# Tuning a minibinder against a universal stress protein

The target was a universal stress protein from Intrasporangiaceae. The site took in one face of a helix, the loop after it and an exposed strand edge.

Target sequence: MIITSPSPPQTPSVRPVAPPEVVAGIVNDGSAAVVAQAAVRLARELGGRVRFVQVLPDGLDDHERADAEAATFGAALRALHGRPRVQATFEAPPGDARELLVRRSRLAMALVVGQDKPGEGAQHGVAAYCQANSGCRVLVVPAPDGR

Starting minibinder, 91 residues: MSLRLSVNIYFRGSSSSDDPTDTIVDIIRFFLRNRRFFRRLRRRRRRSIRIEIEIKIGGGIVYIEIDIDSDDGTITVTLRFEGVTITLIFR

This is the structural model for those sequences.
Amino acid sequence: MIITSPSPPQTPSVRPVAPPEVVAGIVNDGSAAVVAQAAVRLARELGGRVRFVQVLPDGLDDHERADAEAATFGAALRALHGRPRVQATFEAPPGDARELLVRRSRLAMALVVGQDKPGEGAQHGVAAYCQANSGCRVLVVPAPDGR
Amino acid sequence: MSLRLSVNIYFRGSSSSDDPTDTIVDIIRFFLRNRRFFRRLRRRRRRSIRIEIEIKIGGGIVYIEIDIDSDDGTITVTLRFEGVTITLIFR
Repeated sequence: MIITSPSPPQTPSVRPVAPPEVVAGIVNDGSAAVVAQAAVRLARELGGRVRFVQVLPDGLDDHERADAEAATFGAALRALHGRPRVQATFEAPPGDARELLVRRSRLAMALVVGQDKPGEGAQHGVAAYCQANSGCRVLVVPAPDGR
Repeated sequence: MSLRLSVNIYFRGSSSSDDPTDTIVDIIRFFLRNRRFFRRLRRRRRRSIRIEIEIKIGGGIVYIEIDIDSDDGTITVTLRFEGVTITLIFR
């Protein structure tokens, strides 16, 4: 018995709208991996892409900055490795990363950030700042082991 | 127009890992630690710079393209491996 199912090819020639975007704020601390993983998982569920924004402290010398940039990129890369094809952008801004996160949130489906450390006020906390100013839903990822 | 450099790297034998992640991160760290040199080279040439790196690790291929803008020195890295595409932007 021969079964023939001649389906015509389903070829949408162009995607007319940009895919949904999840924005993730990546701090170089113990939360980087879990934040990156949460962002990639959410983007996969939405059929979208991830935009990682690196958040670095002020006052790093060139060597320290390069190492922090590489470490946060490494967390993002490990979260993407072995997953279904999730497209990503990684930004290391020269200015205040929290303002960039809020700007990116206005076109995003979600903004993913790590829990602020104890004692961080609204002036310094990334999560607190984003929750007050975001243009989209903010997901705060709990720190592993309280960090 | 742009200054183009192409580099091919074969990673042979000593690594039993098929996971290129640490190698990619190390390459990016090396470039970031030396970004002043590359930005200075861009200024002396008055041209953008494009560096293309192809790395073969355990039968896989990693492609890295590094572009340094002629005007403001913005560094854009395009990384492709295992179906993952990442654009990195360093201002």

The binder's first helix lay along the target helix, with Ile24, Val25 and Ile28 gathered around target Phe73. Its fifth strand paired with the target strand from Ala88 to Ala92.

All structures here, and every gain, loss or tie, were computed rather than measured. Each step swapped binder residues in the template, meaning the best design so far, and was compared with it.

## 1. R12Q, T21L and I89L

Arg12 had no stable partner, Thr21 rested against target Leu77 and Arg78, and Ile89 made backbone hydrogen bonds to target Phe90 and Ala92. The trio ranked about level with the template and was not kept. Leu21 also reached target His81, and binder Asp19 moved from His81 to a salt bridge with Arg78, but Leu89 lost the Ala92 bond. Gains and losses may have cancelled.

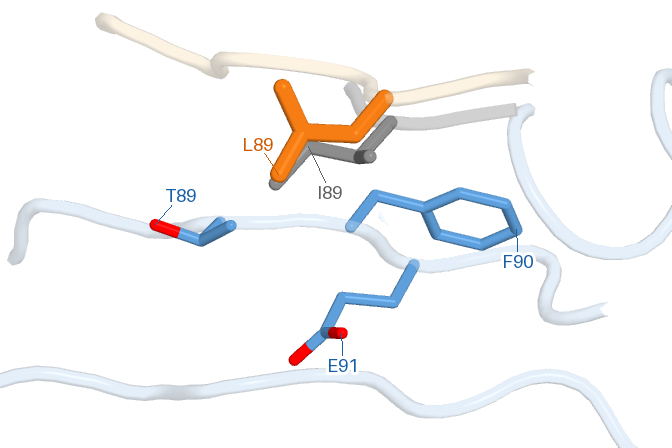
I89L beside target Thr89, Phe90 and Glu91, with the old side chain gray, the new one orange and target residues blue. The close-ups each come from a single predicted structure, whose polar contacts are dashed; the text counts only contacts that most of the models share.

## 2. L32K

Leu32, on the binder helix, nestled against target Ala66 and Glu69. With lysine there, the design ranked far worse. No reliable bound arrangement emerged, so there were no contacts to interpret. Plausibly, burying a charge cost more than nearby Glu69 could repay.

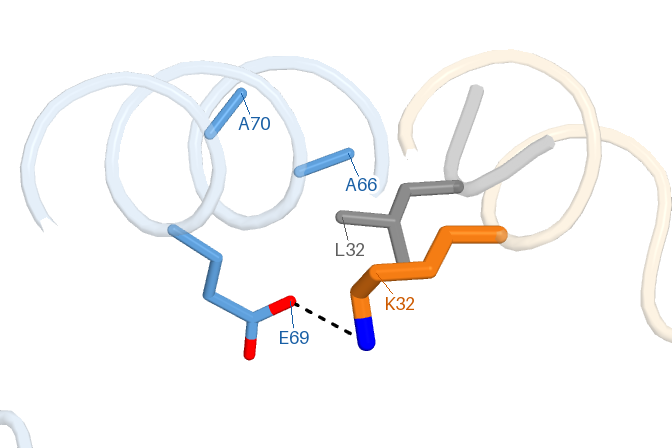
L32K with target Ala66, Glu69 and Ala70.

## 3. L32R

The same leucine, in contact with target Ala66 and Glu69, became arginine. This swap also ranked far worse. Again the binder could not be placed with confidence, suggesting that a long, charged side chain was a poor substitute for compact nonpolar packing.

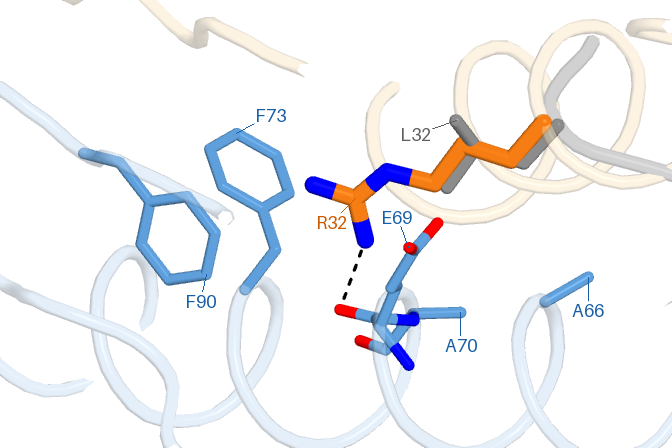
L32R among target Ala66, Glu69, Ala70, Phe73 and Phe90.

## 4. G83H

Gly83, in the loop before the binder's pairing strand, only grazed target Arg85. The ranking hardly moved. Histidine made equally marginal contact, so its ring probably found little to engage.

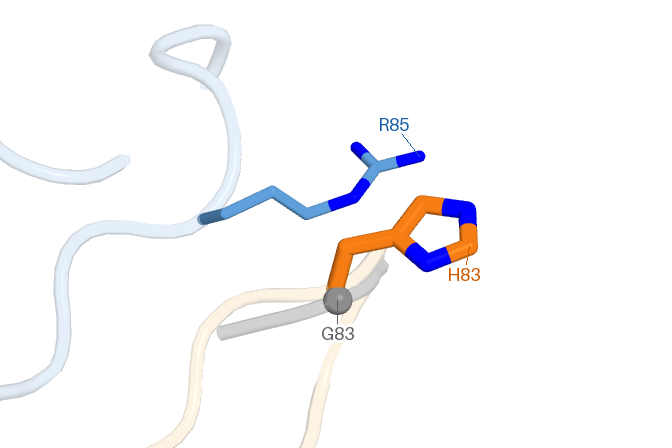
G83H near target Arg85.

## 5. V84W

Val84 began the pairing strand and leaned on target Leu80. Tryptophan ranked about the same, and valine stayed. The larger ring added target His81 and Arg85, while binder Glu82 gained a salt bridge to Arg85. However, binder Asp19 and Phe81 slipped off His81, and binder Ile86 left target Phe73. The bulk seemed to redistribute contacts without a net benefit.

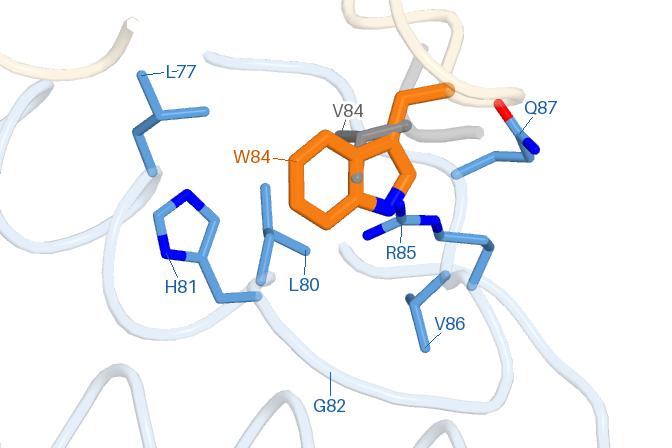
V84W with target Leu77, Leu80, His81 and Arg85.

## 6. G83Q, I89H and F90M

Gly83 skimmed target Arg85, Ile89 paired with the target strand, and binder Phe90 lay against target Glu69 and Ala92. Together the swaps ranked far worse. Gln83 remained peripheral. His89 touched target Thr89 and Glu91 but lost the Ala92 backbone bond, and Met90 found no lasting partner. A loosened strand end was a plausible cause, though no single swap could be blamed.

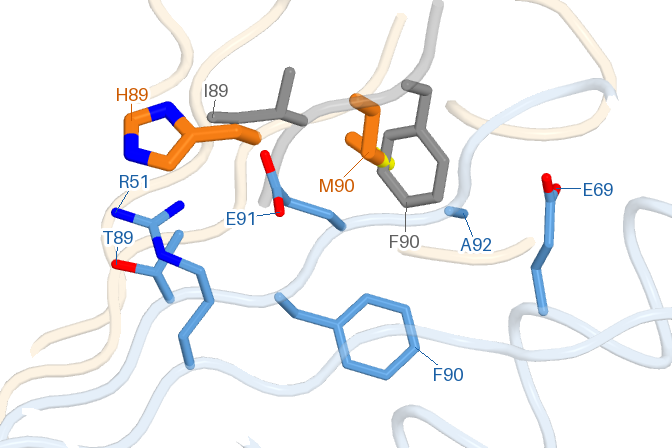
I89H and F90M near target Glu69 and Thr89 through Ala92.

## 7. I24V, R35K and R36L

On the binder helix, Ile24 touched target Phe73 and Leu77, while Arg35 and Arg36 formed salt bridges with target Glu69 and Asp62, respectively. The combination ranked worse. Val24 and Lys35 kept their partners, Leu36 had none, and binder Leu79 lost target Phe73. Thinner packing around that ring may have contributed, but the swaps were not separated.

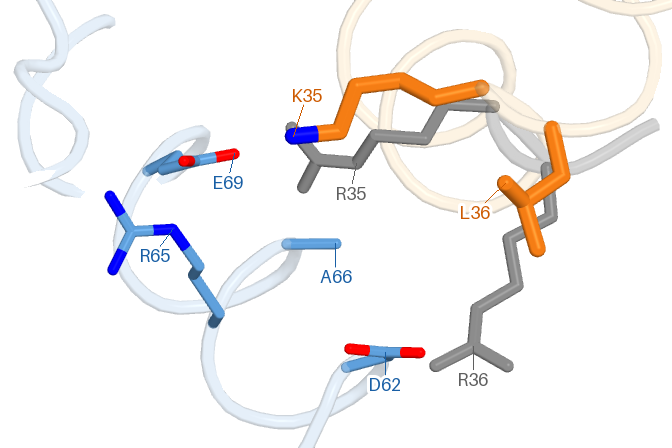
R35K and R36L with target Asp62, Arg65, Ala66 and Glu69.

## 8. R36H

This step changed only Arg36, the partner of target Asp62. The result was roughly a tie, leaving the template unchanged. His36 made no persistent contact, which suggested that the salt bridge was dispensable. Exposed ion pairs often contribute little because water already solvates both charges.

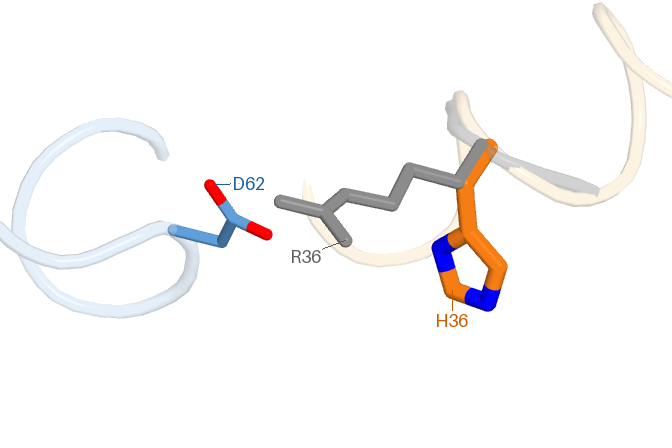
R36H beside target Asp62.

## 9. P20A, L32I and F90V

Pro20 brushed target His81, Leu32 met target Ala66 and Glu69, and binder Phe90 met target Glu69 and Ala92. This set ranked worse. Ile32 retained leucine's partners, but Ala20 and Val90 held none, and binder Ile24 and Val25 came away from target Phe73. Either the missing aromatic ring or isoleucine's different branching could have disturbed the fit.

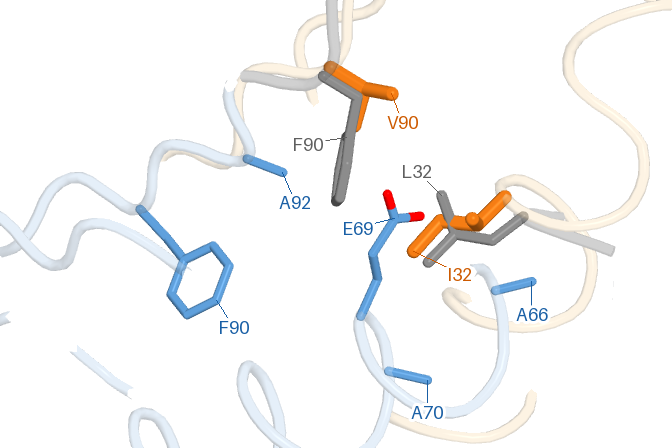
L32I and F90V with target Ala66, Glu69, Ala70, Phe90 and Ala92.

## 10. F81H

Phe81, on the binder's fourth strand, contacted target Leu77 and His81. Histidine left the ranking essentially unchanged. It held neither contact, and binder Val84 shifted from target Leu80 to Arg85. This phenylalanine apparently carried little of the interface.

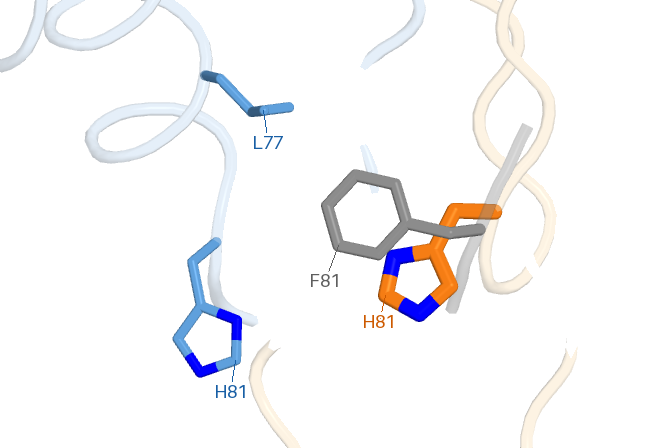
F81H near target Leu77 and His81.

## 11. L32N, L79I and E82Q

Leu32 sat against target Ala66 and Glu69, Leu79 on the fourth strand touched target Phe73 and Leu77, and loop residue Glu82 hydrogen-bonded to target His81. The variant ranked far worse. Asn32 kept Ala66 but traded packing against Glu69 for a hydrogen bond. Ile79 retained only Phe73, and Gln82 disengaged. Polarity at position 32 was a reasonable suspect, although this step did not isolate it.

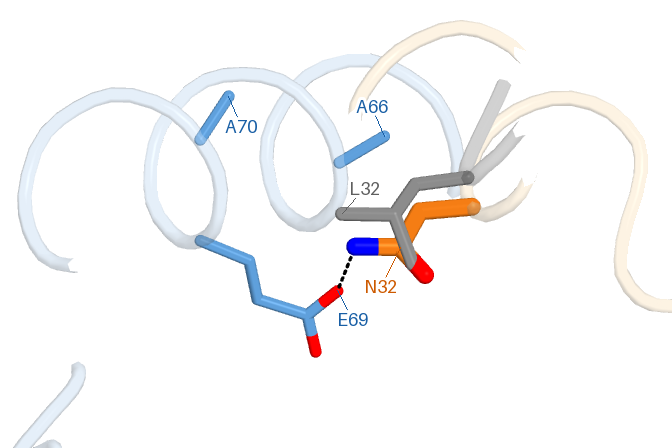
L32N with target Ala66, Glu69 and Ala70.

## 12. I28Y

Ile28 pressed against target Phe73 from the middle of the binder helix. Tyrosine ranked far worse. It still reached Phe73, but binder Arg33 lost its packing against target Ala66, and binder Phe90 lost target Glu69. The larger, hydroxyl-bearing ring probably crowded a closely fitted spot and displaced its neighbors.

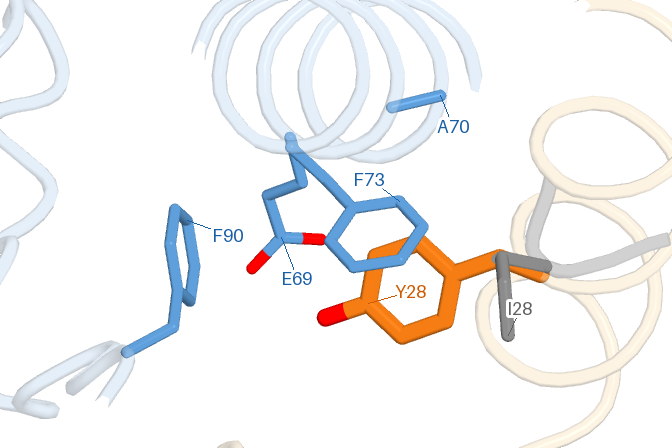
I28Y among target Glu69, Ala70, Phe73 and Phe90.

## 13. D19Q

Asp19, in the loop before the binder helix, lay against target His81. The swap made no appreciable difference to the ranking. Gln19 had no regular partner, and binder Leu79 lost target Phe73, so neither contact looked essential.

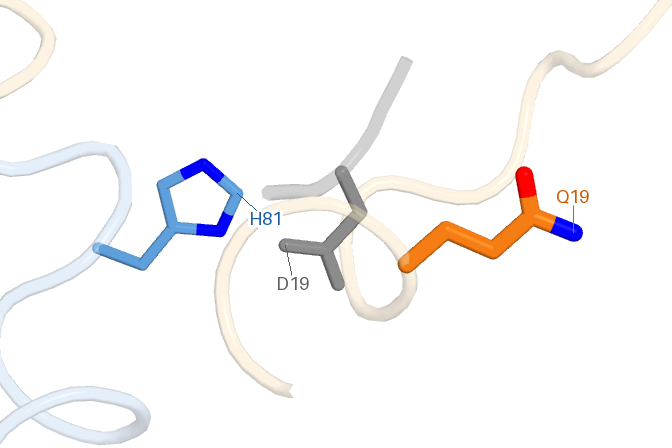
D19Q near target His81.

## 14. R36E

Here the charge of Arg36, which bridged to target Asp62, was reversed. The design ranked better and became the template. Glu36 itself made no stable target contact. Elsewhere, binder Arg91 gained a backbone hydrogen bond to target Ala92, while binder Leu88 lost target Phe90.

Since histidine had also removed the bridge without helping, the benefit may have involved glutamate's negative charge, perhaps by easing repulsion within the binder's arginine-rich helix. The contacts alone did not settle it.

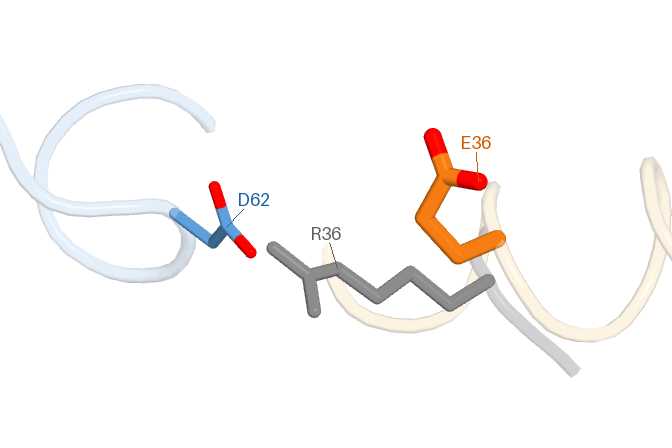
R36E beside target Asp62.

## 15. L32Q

In the template now carrying Glu36, Leu32 still rested on target Ala66 and Glu69. Glutamine ranked far worse. It hydrogen-bonded to Glu69 but gave up leucine's packing, and the binder's strands lost contacts with target Leu77, Leu80 and Ala88. Even an uncharged polar residue was costly here, pointing to a need for nonpolar contact.

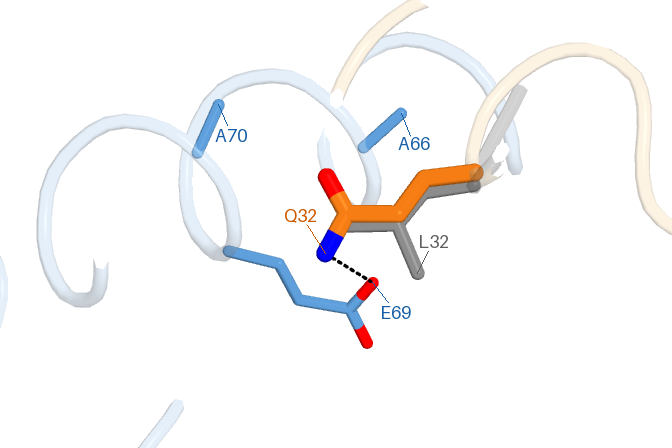
L32Q with target Ala66, Glu69 and Ala70.

## 16. I24V, R35I and R91E

Ile24 touched target Phe73 and Leu77, and Arg35 bridged to target Glu69. The terminal Arg91 bridged to target Glu91, hydrogen-bonded with Arg65 and Ala92, and lay against Pro94. Replacing all three ranked worse. Val24 kept only Leu77, Ile35 had no partner, and Glu91 of the binder scarcely reached Pro94. Lost salt bridges and reduced Phe73 coverage could each have mattered.

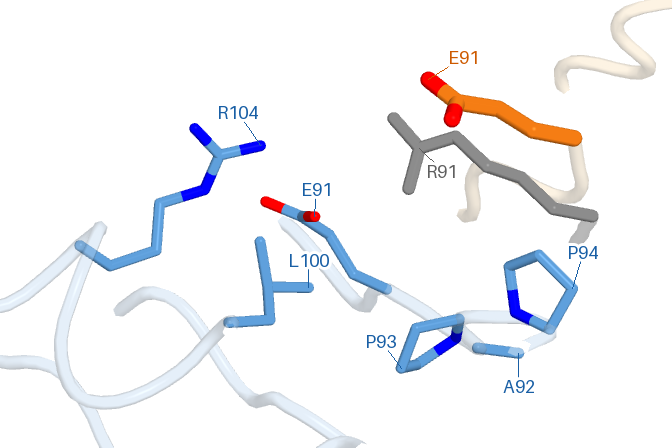
R91E with target Glu91, Ala92, Pro93, Pro94 and Arg104.

## 17. R35E

Arg35 paired with target Glu69 while sitting close to the like charge of target Arg65. Reversing its charge ranked worse. Glu35 now faced Glu69 with a matching negative charge, and binder Arg91 lost its backbone bond to target Ala92. Attraction to Glu69 apparently mattered more than relief from Arg65.

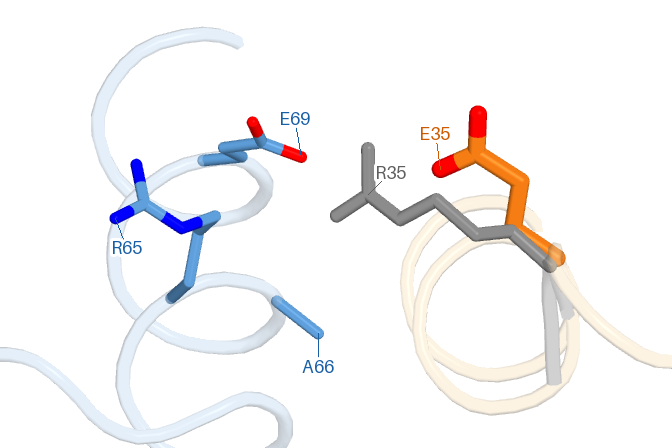
R35E near target Arg65, Ala66 and Glu69.

## 18. S17D, T21L and T85N

Loop residue Ser17 had no stable partner, Thr21 touched target Leu77 and Arg78, and Thr85 made a backbone hydrogen bond to target Ala88. This combination ranked better, and all three swaps joined the template. Asp17 stayed unengaged, Leu21 added target His81, and Asn85 only skirted target Gln87 and Ala88. Binder Asp19 gained a bridge to Arg78 and binder Val84 reached Leu77 and His81, while binder Leu79 withdrew from the target.

Better packing at this end of the target helix was a plausible explanation. Still, T21L had also appeared in the neutral first step, and none of these swaps was tested alone.

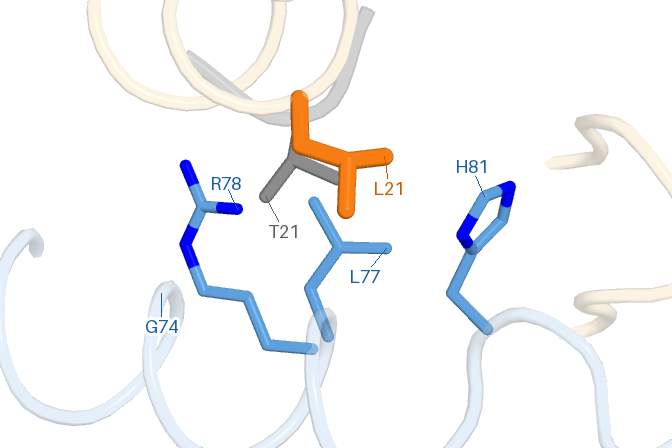
T21L with target Gly74, Leu77, Arg78 and His81.

## 19. L32Q, E36R and V84I

Leu32 contacted target Ala66 and Glu69, Glu36 had no fixed partner, and Val84 touched target Leu77, Leu80 and His81. The design ranked far worse than the template. Ile84 kept those contacts and Arg36 restored the bridge to target Asp62. Gln32 touched Glu69 and bonded to the backbone of target Ala70, but lost Ala66. The drop fit the earlier single swaps at positions 32 and 36, leaving the effect of V84I unknown.

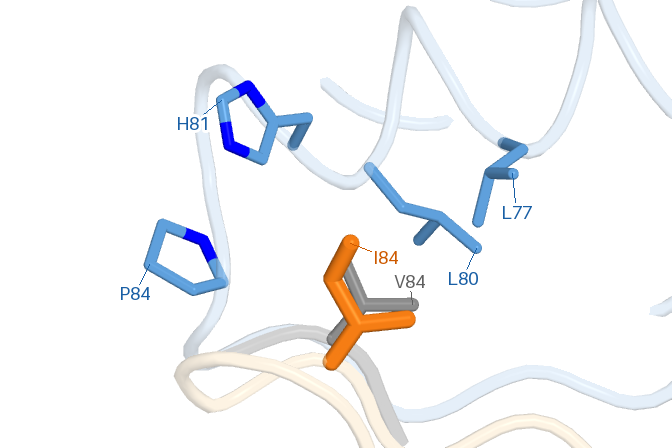
V84I among target Leu77, Leu80, His81 and Pro84.

## The resulting design and what the target wants

The best design came from step 18. It carried S17D, T21L, R36E and T85N, ranked better than the start, and had a confidently predicted interface.

Final sequence: MSLRLSVNIYFRGSSSDDDPLDTIVDIIRFFLRNREFFRRLRRRRRRSIRIEIEIKIGGGIVYIEIDIDSDDGTITVTLRFEGVNITLIFR

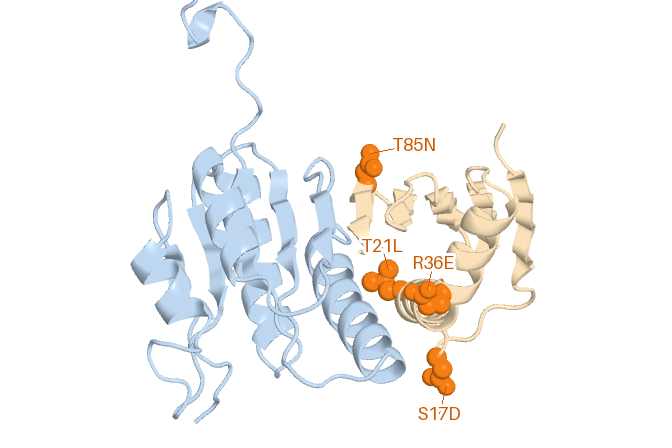
The final complex, with the target pale blue, the binder pale orange and side chains that differ from the start as orange spheres.

The predictions favored aliphatic side chains along the binder helix: Leu32 against target Ala66 and Glu69, and Ile24, Val25 and Ile28 around target Phe73. Alongside them, binder Thr87, Ile89 and Arg91 paired through their backbones with the target strand. Binder Phe90 and Arg91 looked worth keeping as an aromatic and a positive residue, though both were changed only in combinations.

The preferred charge depended on position. The predictions favored arginine at binder position 35, facing target Glu69, but glutamate at 36, even without a direct partner. Leu21 and Val84 supplied nonpolar cover near target Leu77 and His81, while binder positions 19, 81, 83 and 84 tolerated the single swaps tried.

The clearest things to avoid were a polar or charged residue at binder position 32, a ring as bulky as tyrosine at 28, and a negative charge at 35.